The target is a type II toxin-antitoxin system PemK/MazF family toxin.

Target sequence: MFSDKRRGDIWWMVDTHRKPADTCLIRGDRPVIVVSSDSANQTGNTVTVVPMTSSPARLARGDGYCDNVLLLGYGEPSMALPRQVHGADRADLQQYLGHLTDADMRRLDAALQSALGL

Starting nanobody, numbered sequentially along the chain: QVQLVESGGGVVQTGDSLMLSCTVSGHTDEIRGLGWFRQTPRKQREFVAAIAVRDDSTIYGNSVKGRFTVSRDNAKNMVYLRMNSLKPEDTAVYFCAVKQVAIGSPVSSNYYQYWGQGTQVTVSS

This is the structural model for those sequences.
Amino acid sequence: MFSDKRRGDIWWMVDTHRKPADTCLIRGDRPVIVVSSDSANQTGNTVTVVPMTSSPARLARGDGYCDNVLLLGYGEPSMALPRQVHGADRADLQQYLGHLTDADMRRLDAALQSALGL
Amino acid sequence: QVQLVESGGGVVQTGDSLMLSCTVSGHTDEIRGLGWFRQTPRKQREFVAAIAVRDDSTIYGNSVKGRFTVSRDNAKNMVYLRMNSLKPEDTAVYFCAVKQVAIGSPVSSNYYQYWGQGTQVTVSS
């Protein structure tokens, strides 16, 4: 009835897509943030997500670099990568991890607007 | 501090079912997930199953998917592992563990802060 994926949720995503070794795209199983609307999440087999990384190299670039959003208070420091927003199969989001605070979601919203030219 | 005690291990035959229990006590307010891991004497701990506290969402290791089920009873502070269709390769010490880190990988033992002492499961041919 209602989707079990809601905007602002953090899920562990299994990465089912093979990417070339030289890709610039983030790879591997990882936390993702659901950013599709709650109404969109109730229908269809996909959701839209922003991947997260705890890579030391990406964390060292700092909050705001390439529209990235530094997220603290969720266990370990992590960076949301809004320029890599993408669709995902609902079934690949396999374990609920948490939910962004309203303040962090607003920061991510602003970063997405910047990244997407809206 | 969180304390974990596993029970229900034993010797069974190939094809049998067994249910492990884990009693969770102490400061449980910050628990985000509970996991089961297993270890044989010469291998690193292998991820078996995990369950998130918020919504009971589950994830399983590939070698046990379809045969094992993790579940909880929050009122009793218990987590369970139902093991069906047991094979000799399931022989191991089984540990329950608590994850307090929200965004840490549910399948990596590095993100689990508290561990039980383990219960032996032996599956004979």

All structures and binding effects described here are inferred by computation, not observed in experiments.

The first substitution is Ile103→Tyr, in the binder's CDR3. Ile103 packs against the target's Ile10, Met52, Tyr74 and Glu76 and forms a backbone hydrogen bond with Tyr74. The predicted effect is a much looser hold on the target. No reliable bound arrangement emerges, perhaps because a long ring with a polar tip fits poorly in this largely hydrophobic pocket. The starting design remains the parent.

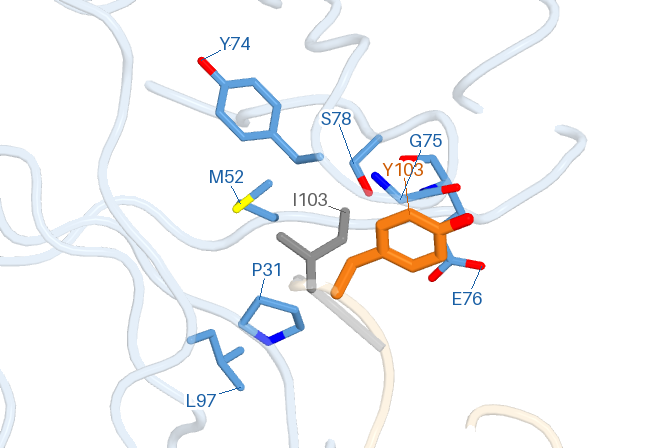
Ile103→Tyr overlaid on the parent's pose near target Met52, Tyr74 and Glu76, with the old side chain gray, the new one orange and target residues blue. In every panel, a dashed line is a polar contact in that particular model; a bond that most other predictions lack is treated as absent in the text.

The next variant pairs Thr58→Ile in CDR2, where threonine only grazes target Gln94 and Gln95, with Ile103→Leu in the pocket. The prediction is that these render the binder more potent than the parent. Leu103 keeps the backbone bond and most of the packing, exchanging Glu76 for Pro31. Ile58 remains marginal, but the neighboring binder residue Ile59 now packs on Trp12, Gln94 and Gln95. Either substitution could be responsible, and both are carried forward.

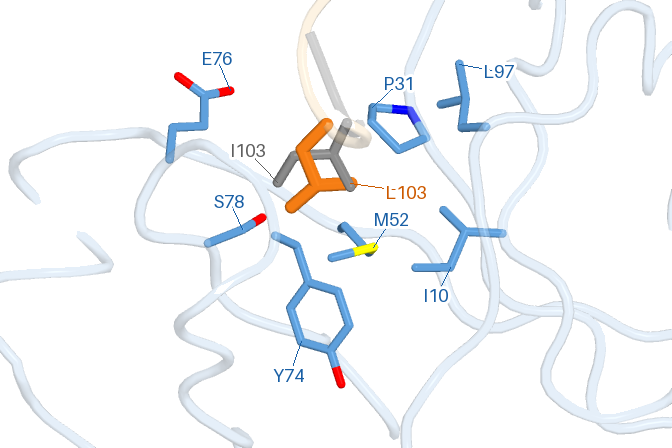
Ile103→Leu among target Ile10, Pro31, Met52 and Tyr74.

Ala50→Arg alters a CDR2 residue whose backbone hydrogen-bonds to target Gln95, while Leu103→Trp replaces the pocket leucine. With both in place, the target is predicted to be engaged far worse than by the parent. The model cannot place this binder with confidence. Both side chains are much larger than those they replace, so crowding at either site is plausible.

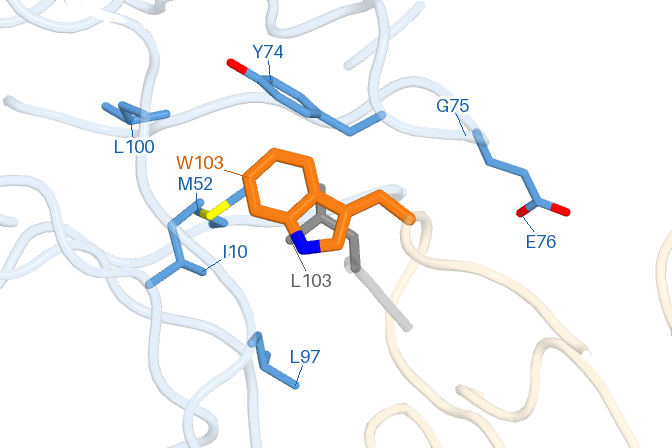
Leu103→Trp with target Ile10, Met52, Tyr74 and Leu97.

Ser105→Tyr and Pro106→Gln change two CDR3 residues that rest on target Trp12, the proline also touching Gln95. With this pair, the binder is expected to hold the target much less firmly. No dependable pose is found. Tyrosine may be too bulky, or the loop may need proline's rigidity, and the variant cannot separate these possibilities.

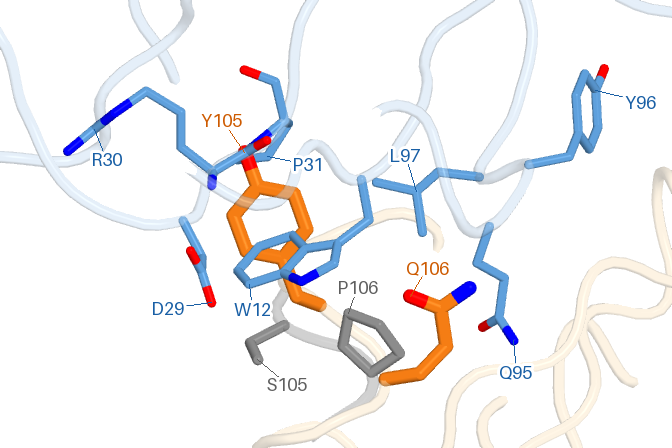
Ser105→Tyr and Pro106→Gln overlaid on the parent's pose near target Trp12, Gln95 and Leu97.

Ala50→Ser and Leu103→Phe revisit the backbone contact with target Gln95 and the pocket beside Tyr74. Together the substitutions are roughly neutral for predicted affinity. Ser50 adds a hydrogen bond to Gln95, and Phe103 reaches Leu71 and Ser78. However, position 103 loses Pro31 and its backbone bond to Tyr74, and binder Tyr111 loses a hydrogen bond to Glu76. Gains and losses may cancel, and the parent is retained.

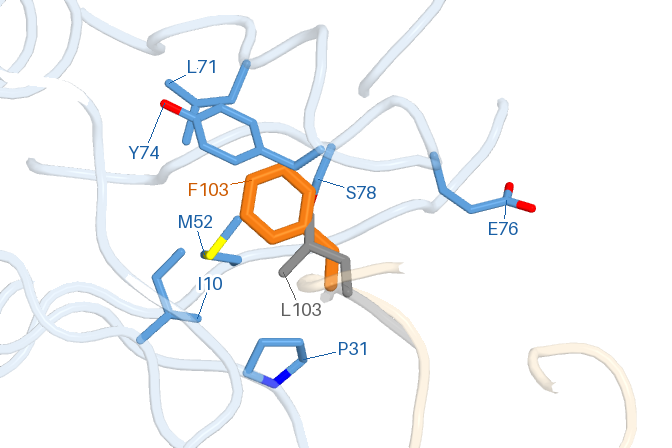
Leu103→Phe among target Ile10, Met52, Leu71, Tyr74 and Ser78.

Gly33→Ser adds a side chain at a CDR1 position with no consistent target contact. The binder bearing it is predicted to outperform the parent. Ser33 merely brushes target Gln95, and binder Leu103 loses its contact with Ile10, so the contacts do not explain the gain. Replacing a flexible glycine may steady the loop. This variant becomes the parent.

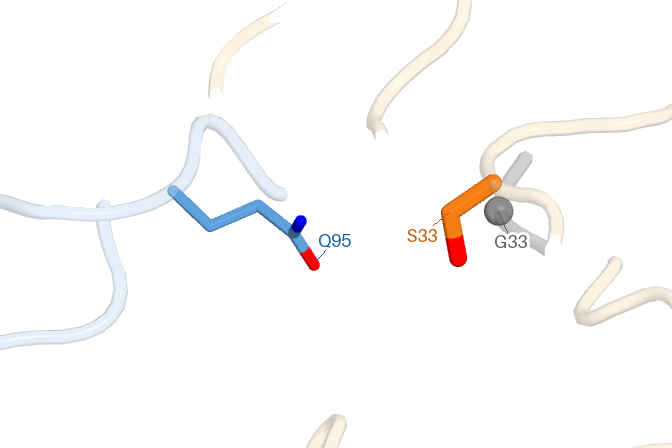
Gly33→Ser beside target Gln95.

Leu103→Trp is next combined with Ser105→Asn. The leucine lies against target Pro31, Met52 and Tyr74, and the serine against Trp12. The computed effect on the binder's hold is a marked loosening. The complex has no trustworthy pose. Tryptophan may overfill the pocket, but it has been tried only alongside other substitutions, and the larger asparagine could also be at fault.

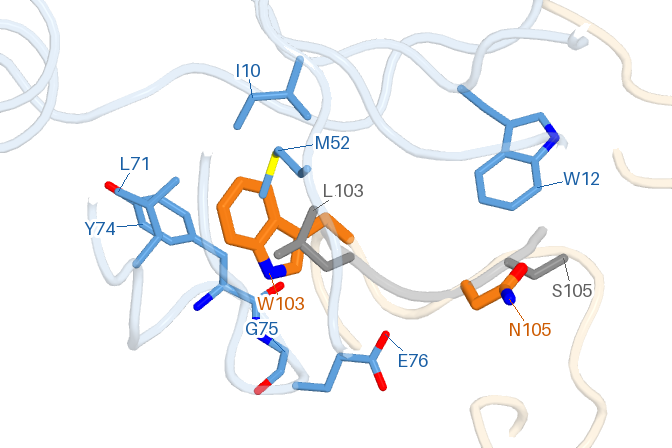
Leu103→Trp and Ser105→Asn with target Trp12, Met52 and Tyr74.

Tyr111→Asp replaces a CDR3 ring that packs on target Glu76 and hydrogen-bonds to it. In the model, this renders the binder less potent than the parent. Both interactions vanish, and Asp111 puts a negative charge close to the glutamate. Repulsion and lost packing probably outweigh the contacts gained elsewhere, from binder Arg54 to Tyr96 and from Leu103 to Ile10.

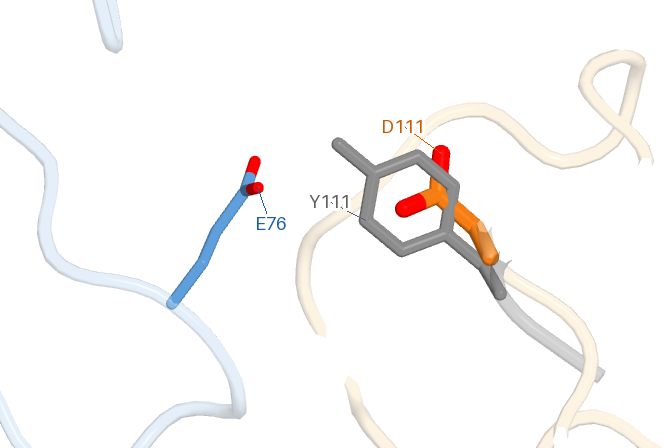
Tyr111→Asp beside target Glu76.

Ala52→Met lengthens a small CDR2 side chain that packs on target Gln95. With methionine in place, predicted engagement is far worse than the parent's. The binder adopts a different pose, in which its Met52 has no lasting contact with the target. The original arrangement seems to lack room for so long a side chain.

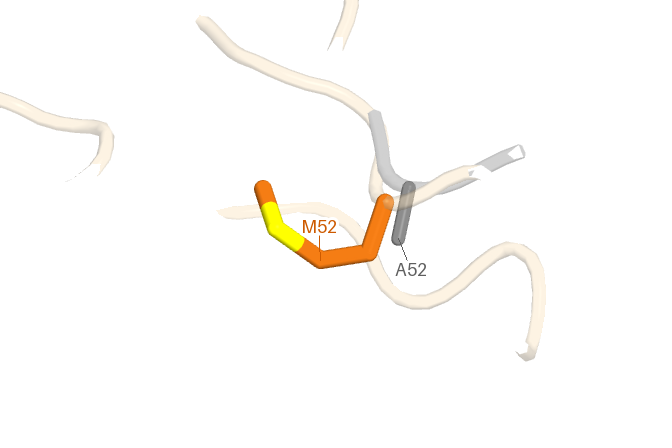
Ala52→Met with the parent overlaid on the variant's pose, with no target residue near enough to be drawn.

Ala52→Thr makes a smaller, branched addition at the same contact with target Gln95. With it, the binder is modelled as holding the target much less firmly. Thr52 still packs on Gln95, and binder Leu103 and Pro106 gain contacts, but Ser57 loses its backbone hydrogen bond to Gln95. Taken with the methionine result, this suggests that even modest bulk here disturbs the close approach of CDR2. Alanine stays.

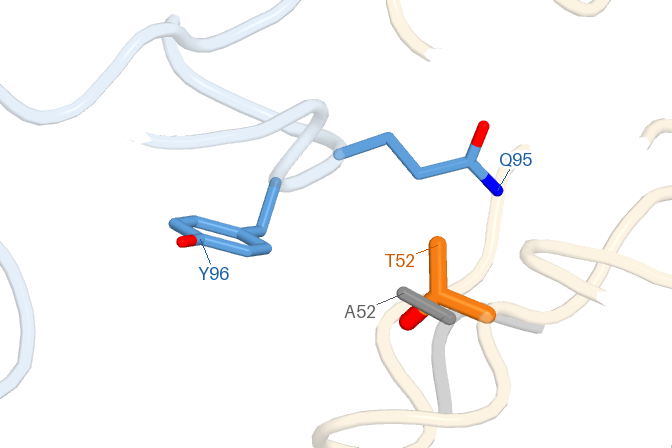
Ala52→Thr beside target Gln95 and Tyr96.

Gly104→Pro changes a CDR3 residue that makes only glancing contact with target Trp12 and Glu76. The substitution enhances predicted affinity. Pro104 packs on Ser54 and Glu76, binder Leu103 gains a second backbone hydrogen bond, to Glu76, and Ala102 and Pro106 now pack on Leu97. Ala102 gives up its packing on Tyr74, and Tyr111 its hydrogen bond to Glu76. Proline probably fixes the loop in a shape that suits this surface, and it is carried forward.

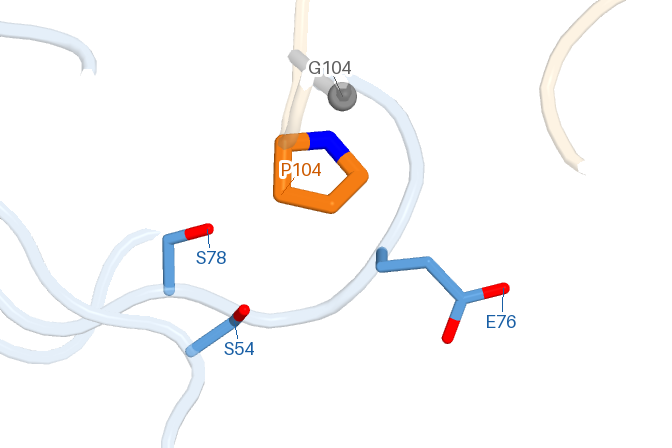
Gly104→Pro with target Ser54, Glu76 and Ser78.

Leu103→Phe now returns alone, replacing a leucine that packs on target Pro31, Met52 and Tyr74 and has backbone bonds to Tyr74 and Glu76. The binder bearing it is predicted to underperform the parent by a wide margin. Phe103 reaches Ser78 but loses Pro31 and the bond to Glu76. The earlier phenylalanine variant was neutral, but it included Ser50 and had a different parent. The proline-stiffened loop may be less able to adjust around a ring.

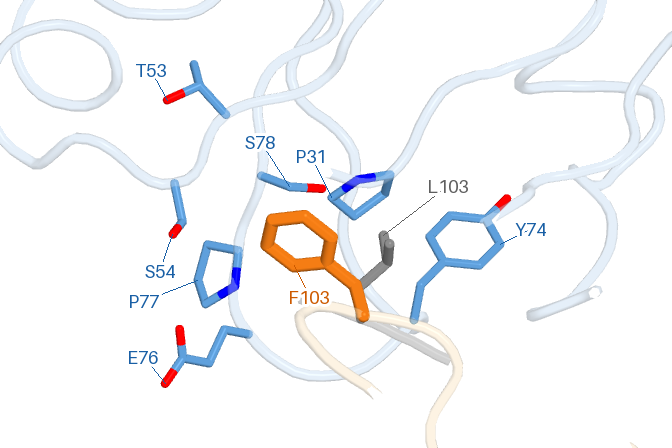
Leu103→Phe among target Pro31, Tyr74, Glu76 and Ser78.

Ser105→Val alters only the small polar residue lying on target Trp12. The predicted hold on the target becomes far looser. No convincing pose remains, although valine might seem a natural partner for an aromatic ring. Its branching may crowd the site, or the loop may need serine's hydroxyl. Either reading is compatible with the earlier tyrosine and asparagine variants.

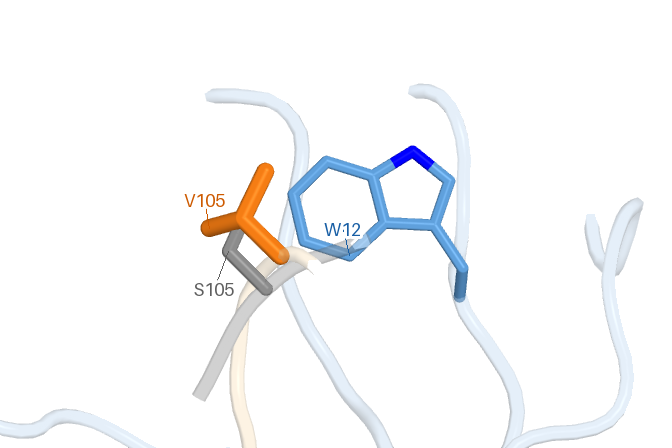
Ser105→Val beside target Trp12.

Ile59→Asn makes polar a CDR2 side chain that packs on target Trp12 and Gln95. This is expected to render the binder far less potent than the parent. The model again fails to settle on a complex. A likely reason is that an amide cannot replace isoleucine's hydrophobic cover over the tryptophan.

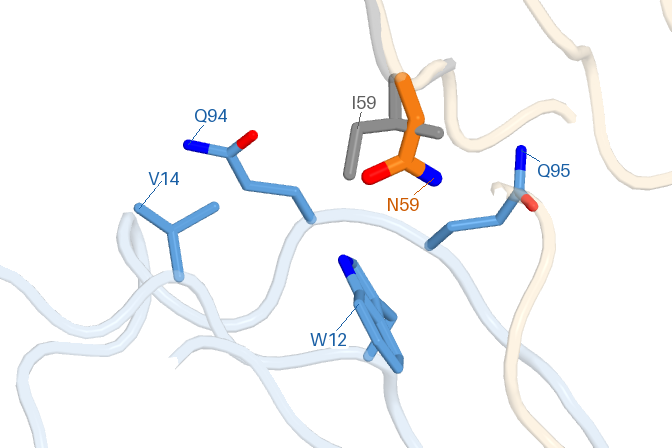
Ile59→Asn overlaid on the parent's pose near target Trp12, Gln94 and Gln95.

Pro104→Lys puts a flexible, positive side chain where proline packs on target Ser54 and Glu76. With lysine in place, the target is predicted to be engaged far worse than by the parent. Lys104 forms a salt bridge with Glu76 but leaves Ser54. Although a few contacts appear elsewhere, binder Ile59 loses Trp12, Val101 loses Gly75, and Arg32 loses its hydrogen bond to the Leu97 backbone. Charge pairing apparently cannot make up for the loop shape that proline provides.

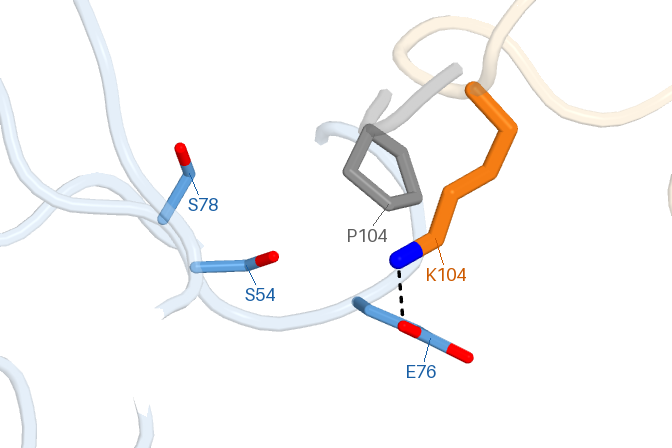
Pro104→Lys with target Ser54, Glu76 and Ser78.

The best design overall carries Gly33→Ser, Thr58→Ile, Ile103→Leu and Gly104→Pro. It is predicted to bind far better than the starting nanobody, with a confidently modelled interface.

Final sequence: QVQLVESGGGVVQTGDSLMLSCTVSGHTDEIRSLGWFRQTPRKQREFVAAIAVRDDSIIYGNSVKGRFTVSRDNAKNMVYLRMNSLKPEDTAVYFCAVKQVALPSPVSSNYYQYWGQGTQVTVSS

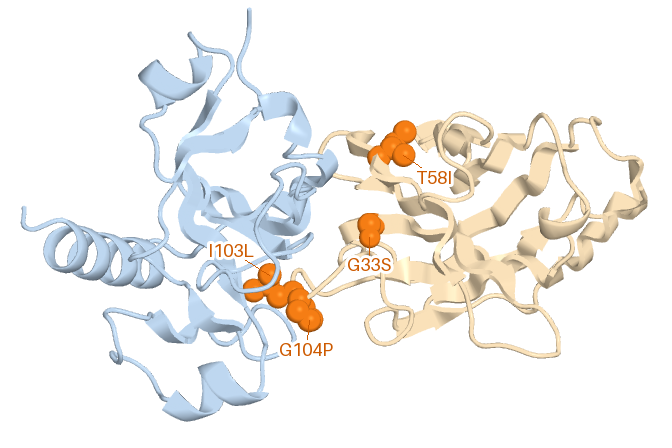
The final complex, with the target pale blue, the binder pale orange and side chains that differ from the start shown as orange spheres.

The predictions favor a binder that grips this target with both CDR3 and CDR2. In CDR3, they favor a medium-sized aliphatic residue at 103, leucine in the best design, against target Pro31, Met52 and Tyr74. Proline at 104 accompanies backbone bonding to both Tyr74 and Glu76. Ser105 and Pro106 rest on Trp12, and Tyr111 packs on Glu76. In CDR2, they favor a small residue at 50, alanine at 52 and hydrophobic Ile59 over Trp12, with Ser57 hydrogen-bonding to Gln95 and Tyr96. Serine is preferred to glycine at 33 in CDR1, for reasons that remain unclear.

The predictions argue against aromatic rings at 103, which were at best neutral, and against added bulk at 52 or 105. They also disfavor a polar residue at 59, a negative charge at 111, and trading Pro104 for a salt bridge. Close fit and intact backbone hydrogen bonds appear to matter more here than larger side chains or added charge.